Client: Which surface does this minibinder cover on its target, an Hpt domain-containing protein from Arthrobacter?

Target sequence: MSIPSPMSSDGGVSRFLPAAPLGHAGLAADFGVQDLVLVDPAVLKDLEDQLDGRAVAQRFVSDYKDMWEQRFRRLAAAVAVQDWPTAMDAVISLKISSSMVGAQRLAWLAESLEKLIRREDYTTGNALLADIAEHGGQTIRELRFIYLEAAE

Starting binder: MSEKEKEERFAERIREIYRKFNKGLSKKELIKKLRSAVEEIISNIEDEEKRKKYKKAFKKVIKELE

Predicted complex (target, then binder):
Amino acid sequence: MSIPSPMSSDGGVSRFLPAAPLGHAGLAADFGVQDLVLVDPAVLKDLEDQLDGRAVAQRFVSDYKDMWEQRFRRLAAAVAVQDWPTAMDAVISLKISSSMVGAQRLAWLAESLEKLIRREDYTTGNALLADIAEHGGQTIRELRFIYLEAAE
Amino acid sequence: MSEKEKEERFAERIREIYRKFNKGLSKKELIKKLRSAVEEIISNIEDEEKRKKYKKAFKKVIKELE
Repeated sequence: MSIPSPMSSDGGVSRFLPAAPLGHAGLAADFGVQDLVLVDPAVLKDLEDQLDGRAVAQRFVSDYKDMWEQRFRRLAAAVAVQDWPTAMDAVISLKISSSMVGAQRLAWLAESLEKLIRREDYTTGNALLADIAEHGGQTIRELRFIYLEAAE
Repeated sequence: MSEKEKEERFAERIREIYRKFNKGLSKKELIKKLRSAVEEIISNIEDEEKRKKYKKAFKKVIKELE
């Protein structure tokens, strides 16, 4: 499997590089991510209705929050050593768990990275990790302060 | 919402996630990911009989998806 050409940040090759577009931390904006809520409250309400109520849903969301650092670290480490099968496994796990708690933006970003890995666009995929880290941190803060702590 | 209705909504959500993410994974791999997520959710239910019912509902969905 070949690795896509890296993005050039120096003056060696001009502005027609095939690498990631403008502003590396802004890759999520190129995918329209600002239009996605961090957490979809309808999903959290459904979770409460489907389970034994709010307390059970809160424990599940709390577990999701506590696993975020480990899940992101596993994904980032796999990408760093170019272990794409492991990175694919990690990002799909992130996508599914995020969908379950209504973490809509993270689920979308994880799906976006999954697609990039499948197309072997590893340079863009590498750049998307910063967006996943940033929006993941925002998602965890929202779950903690808006859902978990606001309820108790 | 009745207990039966809660179980049916849970099963339907699992089907929806399967359909959404079935592209690009083998059926076996996606089911493995779903099982892990479902087991995590179920572990937060204190009532053992409810855990059994939700686990049974998940197994029924997996059987349908095979």

Consultant: A mostly helical face, where the target's Leu51, Phe60, Ile92, Ile96 and Met100 lie among charged residues such as Asp52, Arg59, Arg71 and Asp89. The binder meets it with three helices and their loops. Nothing here is assayed; all structures and binding effects are model predictions.

Client: What do F21N in helix 1 and A37E in helix 2 do?

Consultant: They are expected to enhance affinity, making this variant the best design so far. Phe21 lay against target Lys95 and Ser99; Asn21 hydrogen-bonds to Lys95. Glu37 keeps alanine's contact with target Met100, adds Ser97, and takes over the salt bridge to Arg71 from binder Glu40. Either new polar pairing could be responsible.

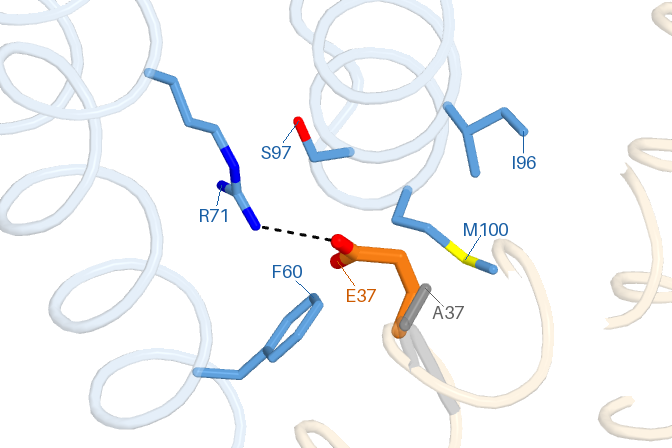
A37E, with the old side chain gray, the new one orange, and target residues including Arg71 and Met100 blue. In every panel, a dashed line is a polar contact in that particular model; the text follows the consensus of the predictions, so the two can differ.

Client: And the loop changes K23L and I45Y?

Consultant: They are computed to be strongly unfavorable and are dropped. Binder Lys23 had no steady partner, while Ile45 rested on target Leu51. Tyrosine may be too bulky there, but the variant has no reliable pose to inspect.

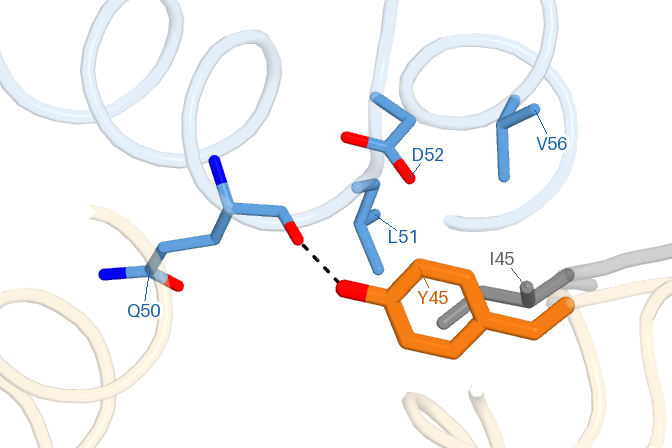
I45Y near target Leu51 and Val56.

Client: How about E40P with E46K?

Consultant: That variant comes out behind in the prediction. Binder Glu40 lay against target Phe60 and Asp63, and Glu46 formed a salt bridge with Arg59; neither replacement holds a contact. Proline may disturb helix 2, and lysine cannot pair with arginine.

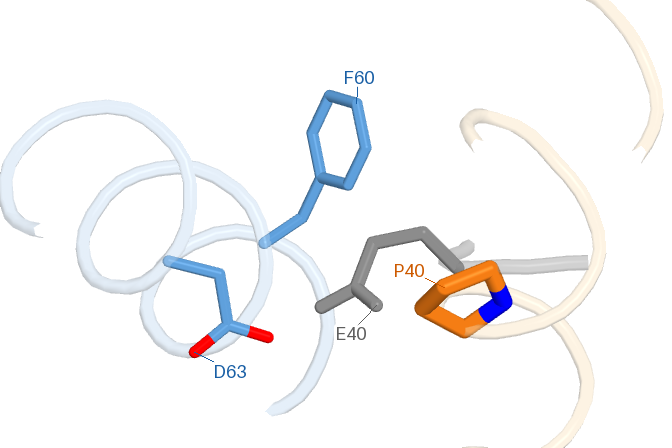
E40P beside target Phe60 and Asp63.

Client: What if K23L accompanies E40Y?

Consultant: The pair is predicted to be deleterious, so it is not kept. Binder Leu23 only grazes target Glu114 and Arg118. Tyr40 stays against target Phe60 and replaces repulsion from Asp63 with a hydrogen bond, so the contacts don't explain the loss. Since K23L allows a pose here, I45Y is the likelier source of the earlier trouble.

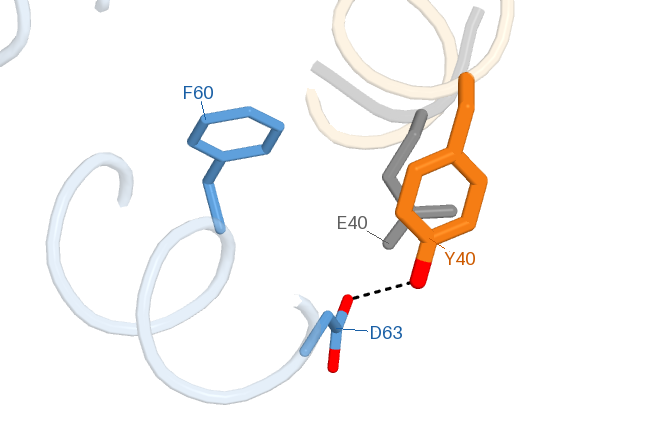
E40Y with target Phe60 and Asp63.

Client: What about N44V, in helix 2?

Consultant: It is computed to be favorable and joins the best design so far. Valine gives up asparagine's hydrogen bond to target Asp63, keeps the backbone bond to Arg59 and the packing against Arg59 and Phe60, and adds Val56. A compact nonpolar group seems to suit this greasy patch.

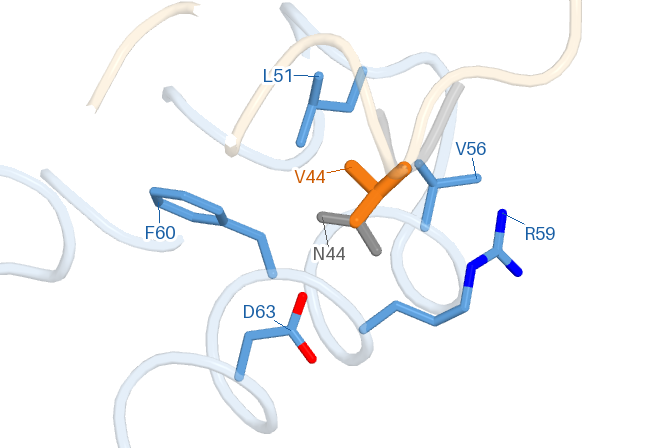
N44V among target Val56, Arg59, Phe60 and Asp63.

Client: And E3K with F10S, in helix 1?

Consultant: The variant is much less likely to bind, by the model, and has no dependable pose. Binder Glu3 sat near the like-charged target Asp52, and Phe10 only brushed Gln50. Removing repulsion sounds helpful, but losing the ring may undermine the binder's own packing.

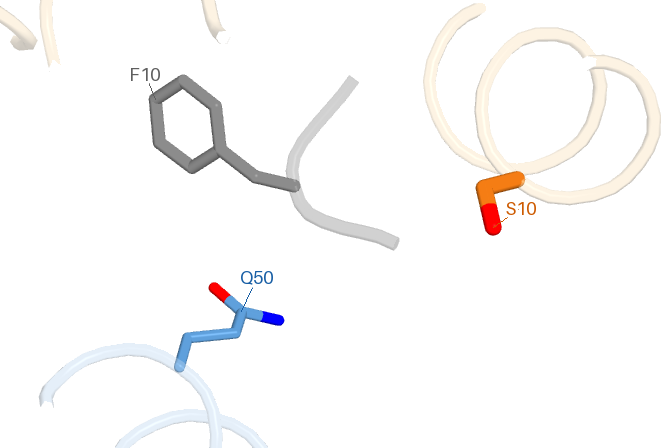
F10S near target Gln50, with the variant laid onto the earlier design's pose.

Client: How do R13F and K33R fare?

Consultant: They are expected to reduce affinity sharply. Binder Phe13 settles against target Gln50 and Met100, which arginine only skimmed. Arg33 keeps lysine's salt bridge to target Asp89 and contact with Ile92, but loses Ile96 and the hydrogen bond to Ser93. Either change could be costly, and neither stays.

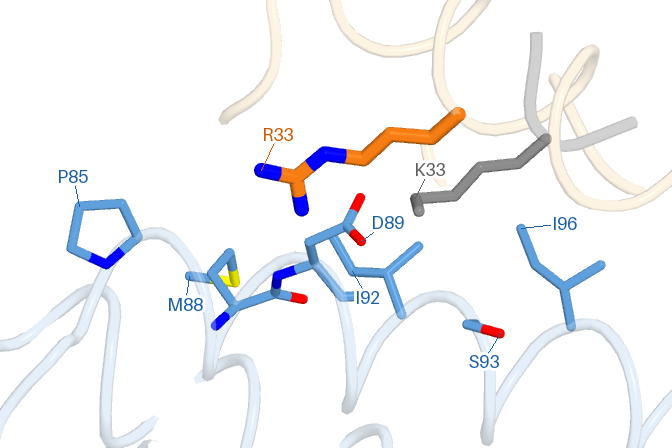
K33R near target Asp89, Ile92, Ser93 and Ile96.

Client: And F10Y alone?

Consultant: It comes out far behind in the prediction. Either ring makes only glancing contact with target Gln50, though binder Lys50 loses its hydrogen bond to that residue's backbone. The contacts hardly explain so large an effect; perhaps the hydroxyl fits poorly within the binder.

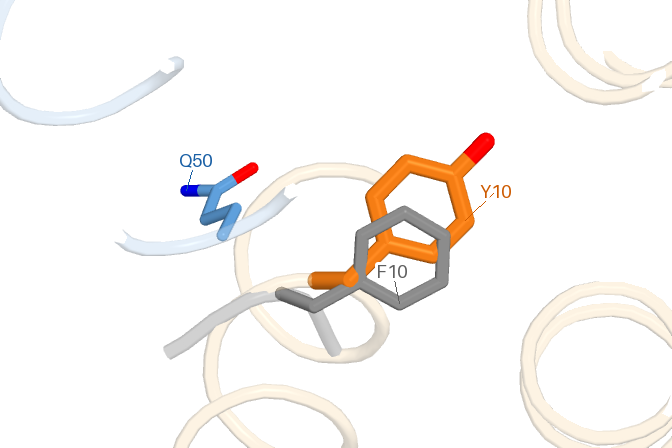
F10Y beside target Gln50.

Client: What about K32R and K33L, neighbors in helix 2?

Consultant: They are predicted to be strongly beneficial and enter the best design so far. Binder Lys32 had no lasting contact, but Arg32 takes over the salt bridge to target Asp89. Leu33 rests on Ile92 and Ser93, without lysine's polar bonds or Ile96 contact. The pair plausibly divides the work, with charge facing the acid and hydrocarbon facing Ile92.

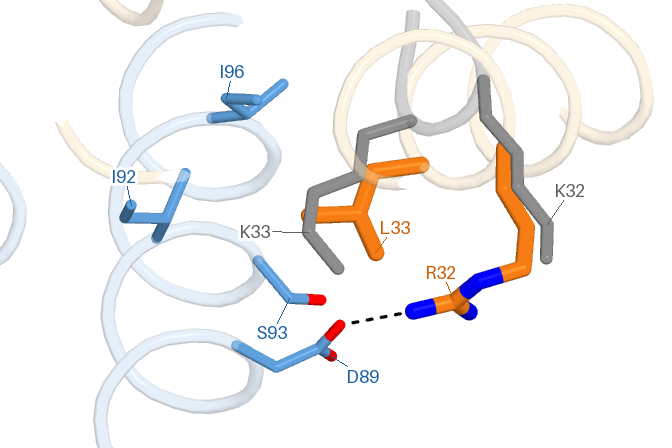
K32R and K33L with target Asp89, Ile92 and Ser93.

Client: What happens with L25S and I41A?

Consultant: They are computed to be unfavorable and are set aside. In the binder's loop, Leu25 covered target Met88, Asp89 and Ile92; serine instead hydrogen-bonds to Glu114. Ala41 keeps target Phe60 but loses isoleucine's reach to Met100. Both shrink the nonpolar contact, which probably outweighs the new bond.

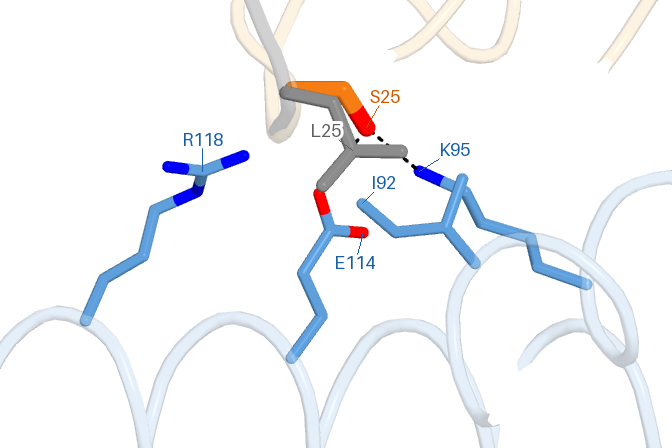
L25S near target Ile92 and Glu114, with the old binder laid onto the new pose.

Client: And N21Y with V44L?

Consultant: That variant is far less likely to bind, by the model, and cannot be placed with confidence. Binder Asn21 bonded to target Lys95 and touched Ile92 and Ile96, while Val44 fitted against Val56, Arg59 and Phe60. Crowding is possible, though the starting design accommodates a ring at 21.

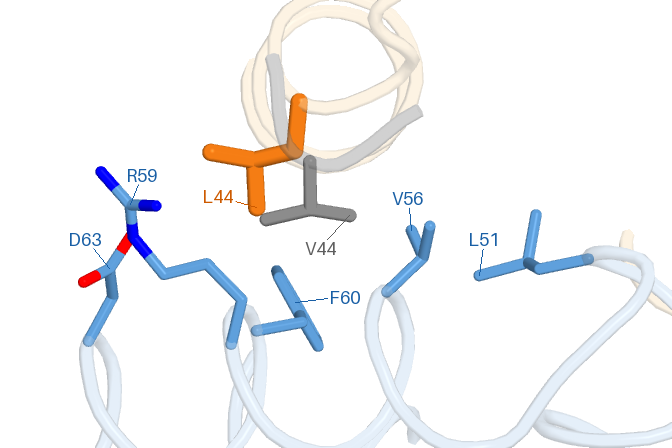
V44L near target Val56, Arg59 and Phe60.

Client: How about K6R with L33I?

Consultant: They come out behind in the prediction and are not kept. Binder Arg6 preserves the salt bridge to target Asp52, exchanging a hydrogen bond with Gln50 for one to Asp49's backbone. Ile33 touches target Ile92 and Ser93, as leucine did. Binder Asn21 and Leu25 lose some packing, but no cause is clear.

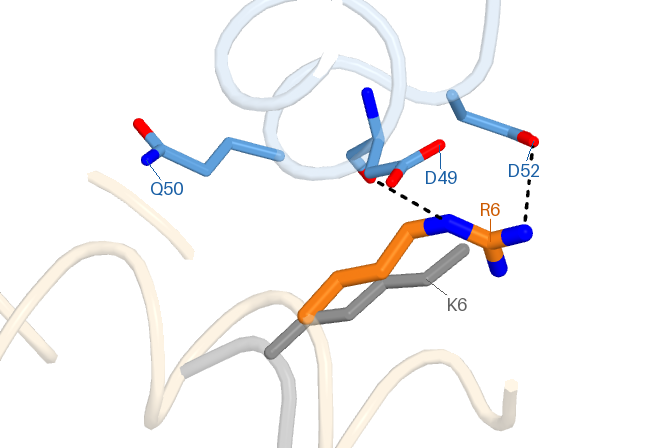
K6R beside target Asp49, Gln50 and Asp52.

Client: What does L30F do in helix 2?

Consultant: It is expected to reduce affinity, so leucine stays. Leu30 scarcely reached target Ile96, whereas the ring presses on Ile92 and Ile96. However, binder Ile17 loses Ile96 and Asn21 loses Ile92, suggesting that the extra bulk displaces its neighbors.

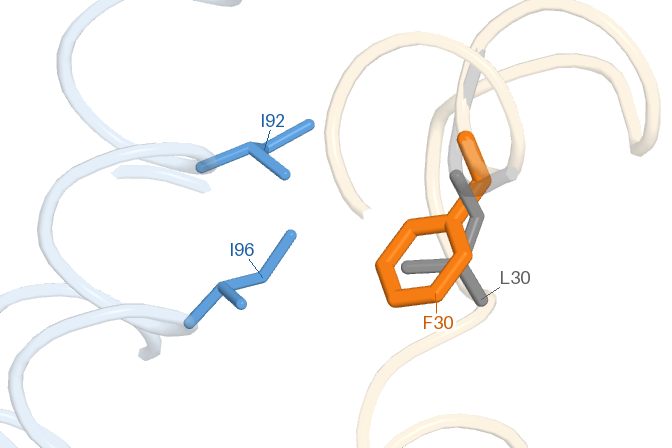
L30F near target Ile92 and Ile96, with the old binder laid onto the new pose.

Client: And L25F with L33F?

Consultant: They are predicted to be highly deleterious. Binder Phe25 keeps target Met88 and Ile92 but loses Asp89, while Phe33 adds Asp89 and Ile96 to leucine's contacts. Binder Asn21 comes away from both isoleucines, so the rings may again crowd this patch.

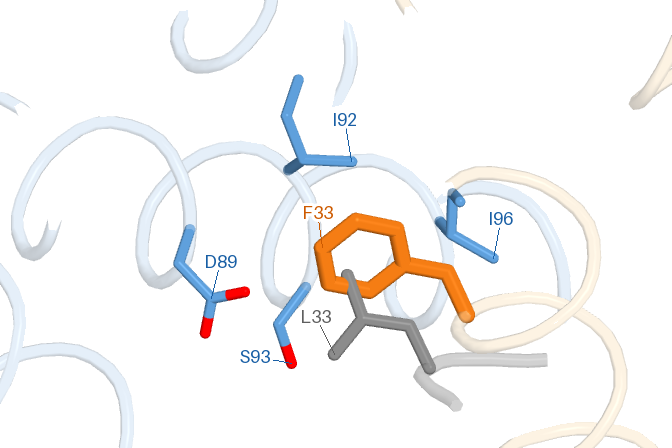
L33F with target Asp89, Ile92, Ser93 and Ile96.

Client: What if K6R is paired with Y54H, in helix 3?

Consultant: This variant comes out ahead in the prediction and becomes the best design so far. Binder Arg6 trades lysine's bonds to target Gln50 and Asp52 for one to Asp49's backbone, and lies along Gln50, Leu51 and Asp52. His54 keeps only tyrosine's bond to the Gln50 backbone, and binder Arg9 gains a salt bridge to Asp49. The smaller ring may let helix 1 settle, but neither change is assessed alone.

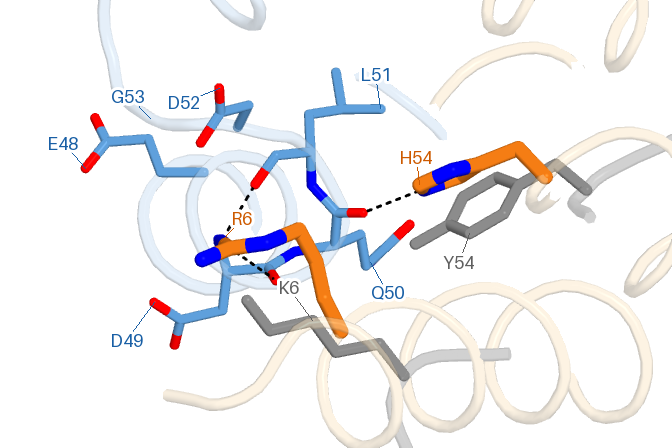
K6R and Y54H around target Asp49, Gln50, Leu51 and Asp52.

Client: How do R13Q and G24A fare?

Consultant: They are computed to be very unfavorable and are discarded. Binder Arg13 reached from target Gln50 to the backbone of Ser99; the shorter glutamine bonds only to Gln50. Ala24 loses glycine's backbone bond to target Arg118, perhaps because the loop needs glycine's flexibility.

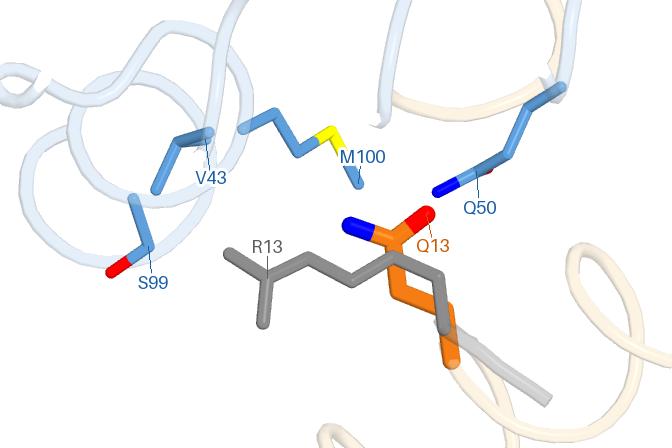
R13Q near target Gln50, Ser99 and Met100.

Client: And I17F with V44D?

Consultant: They are expected to reduce affinity greatly. Binder Phe17 keeps target Ile96 but exchanges Met100 for Ser99. Asp44 retains valine's contacts with target Arg59 and Phe60 and bonds to the Phe60 backbone, yet puts negative charge near Asp63. Repulsion and lost nonpolar packing may both count.

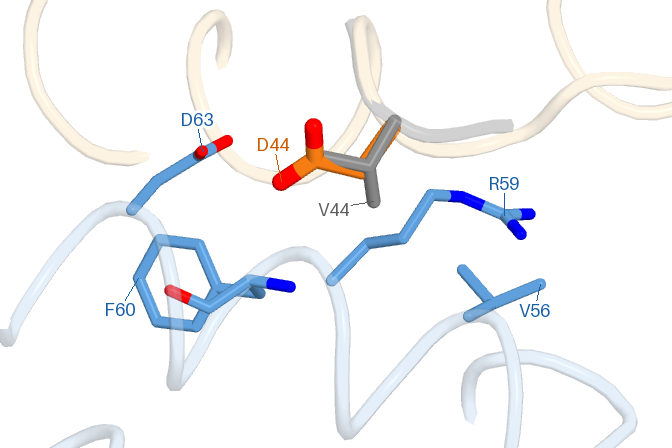
V44D among target Arg59, Phe60 and Asp63.

Client: What about E29R and E40K, in helix 2?

Consultant: The variant is more likely to bind, by the model, and both changes are kept. The binder's glutamates sat near target acids, Glu29 by Asp89 and Glu40 by Asp63. Arg29 forms a salt bridge with Asp89, bonds to the Pro85 backbone and leans on Met88. Lys40 rests on target Met67, though near the like-charged Arg71. The contacts suggest Arg29 contributes more, without isolating it.

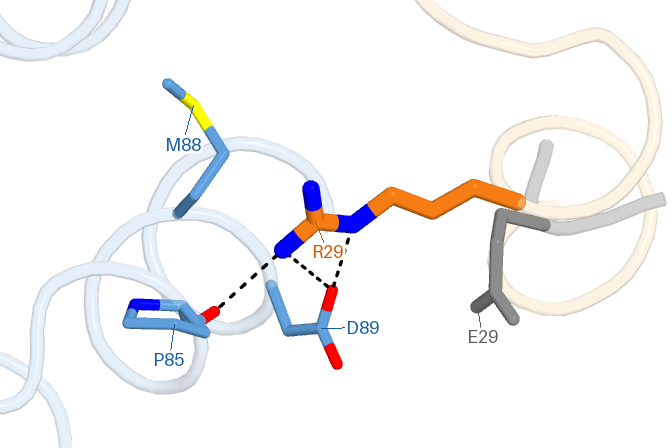
E29R with target Pro85, Met88 and Asp89.

Client: Which design is best overall?

Consultant: That last variant, which comes out far ahead of the start in the prediction, with a confidently modelled interface. It carries K6R, F21N, E29R, K32R, K33L, A37E, E40K, N44V and Y54H.

Final binder: MSEKEREERFAERIREIYRKNNKGLSKKRLIRLLRSEVEKIISVIEDEEKRKKHKKAFKKVIKELE

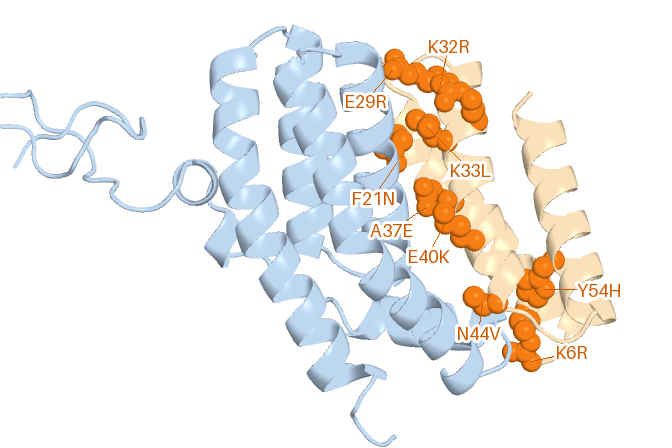
The whole final complex, with the target pale blue, the binder pale orange, and side chains that differ from the start as orange spheres.

Client: So what does this target want from a binder?

Consultant: The predictions favor medium-sized aliphatic side chains on its nonpolar patches: binder Leu25 and Leu33 on target Ile92, Ile17 on Ile96 and Met100, and Ile41, Val44 and Ile45 across Leu51 and Phe60. Around these they favor matched charges: binder Arg29 and Arg32 for target Asp89, Arg6 and Arg9 for Asp46, Asp49 and Asp52, and Glu37 for Arg71. Binder Arg13, Asn21, Gly24 and His54 supply hydrogen bonds, and Phe10 is worth keeping despite its light contact.

They disfavor added rings around target Ile92 and Ile96, shrinking the aliphatic contacts, an acid at binder position 44, and proline in helix 2. Most of these lessons come from paired changes, so the evidence for individual positions is clearest at 10, 30 and 44.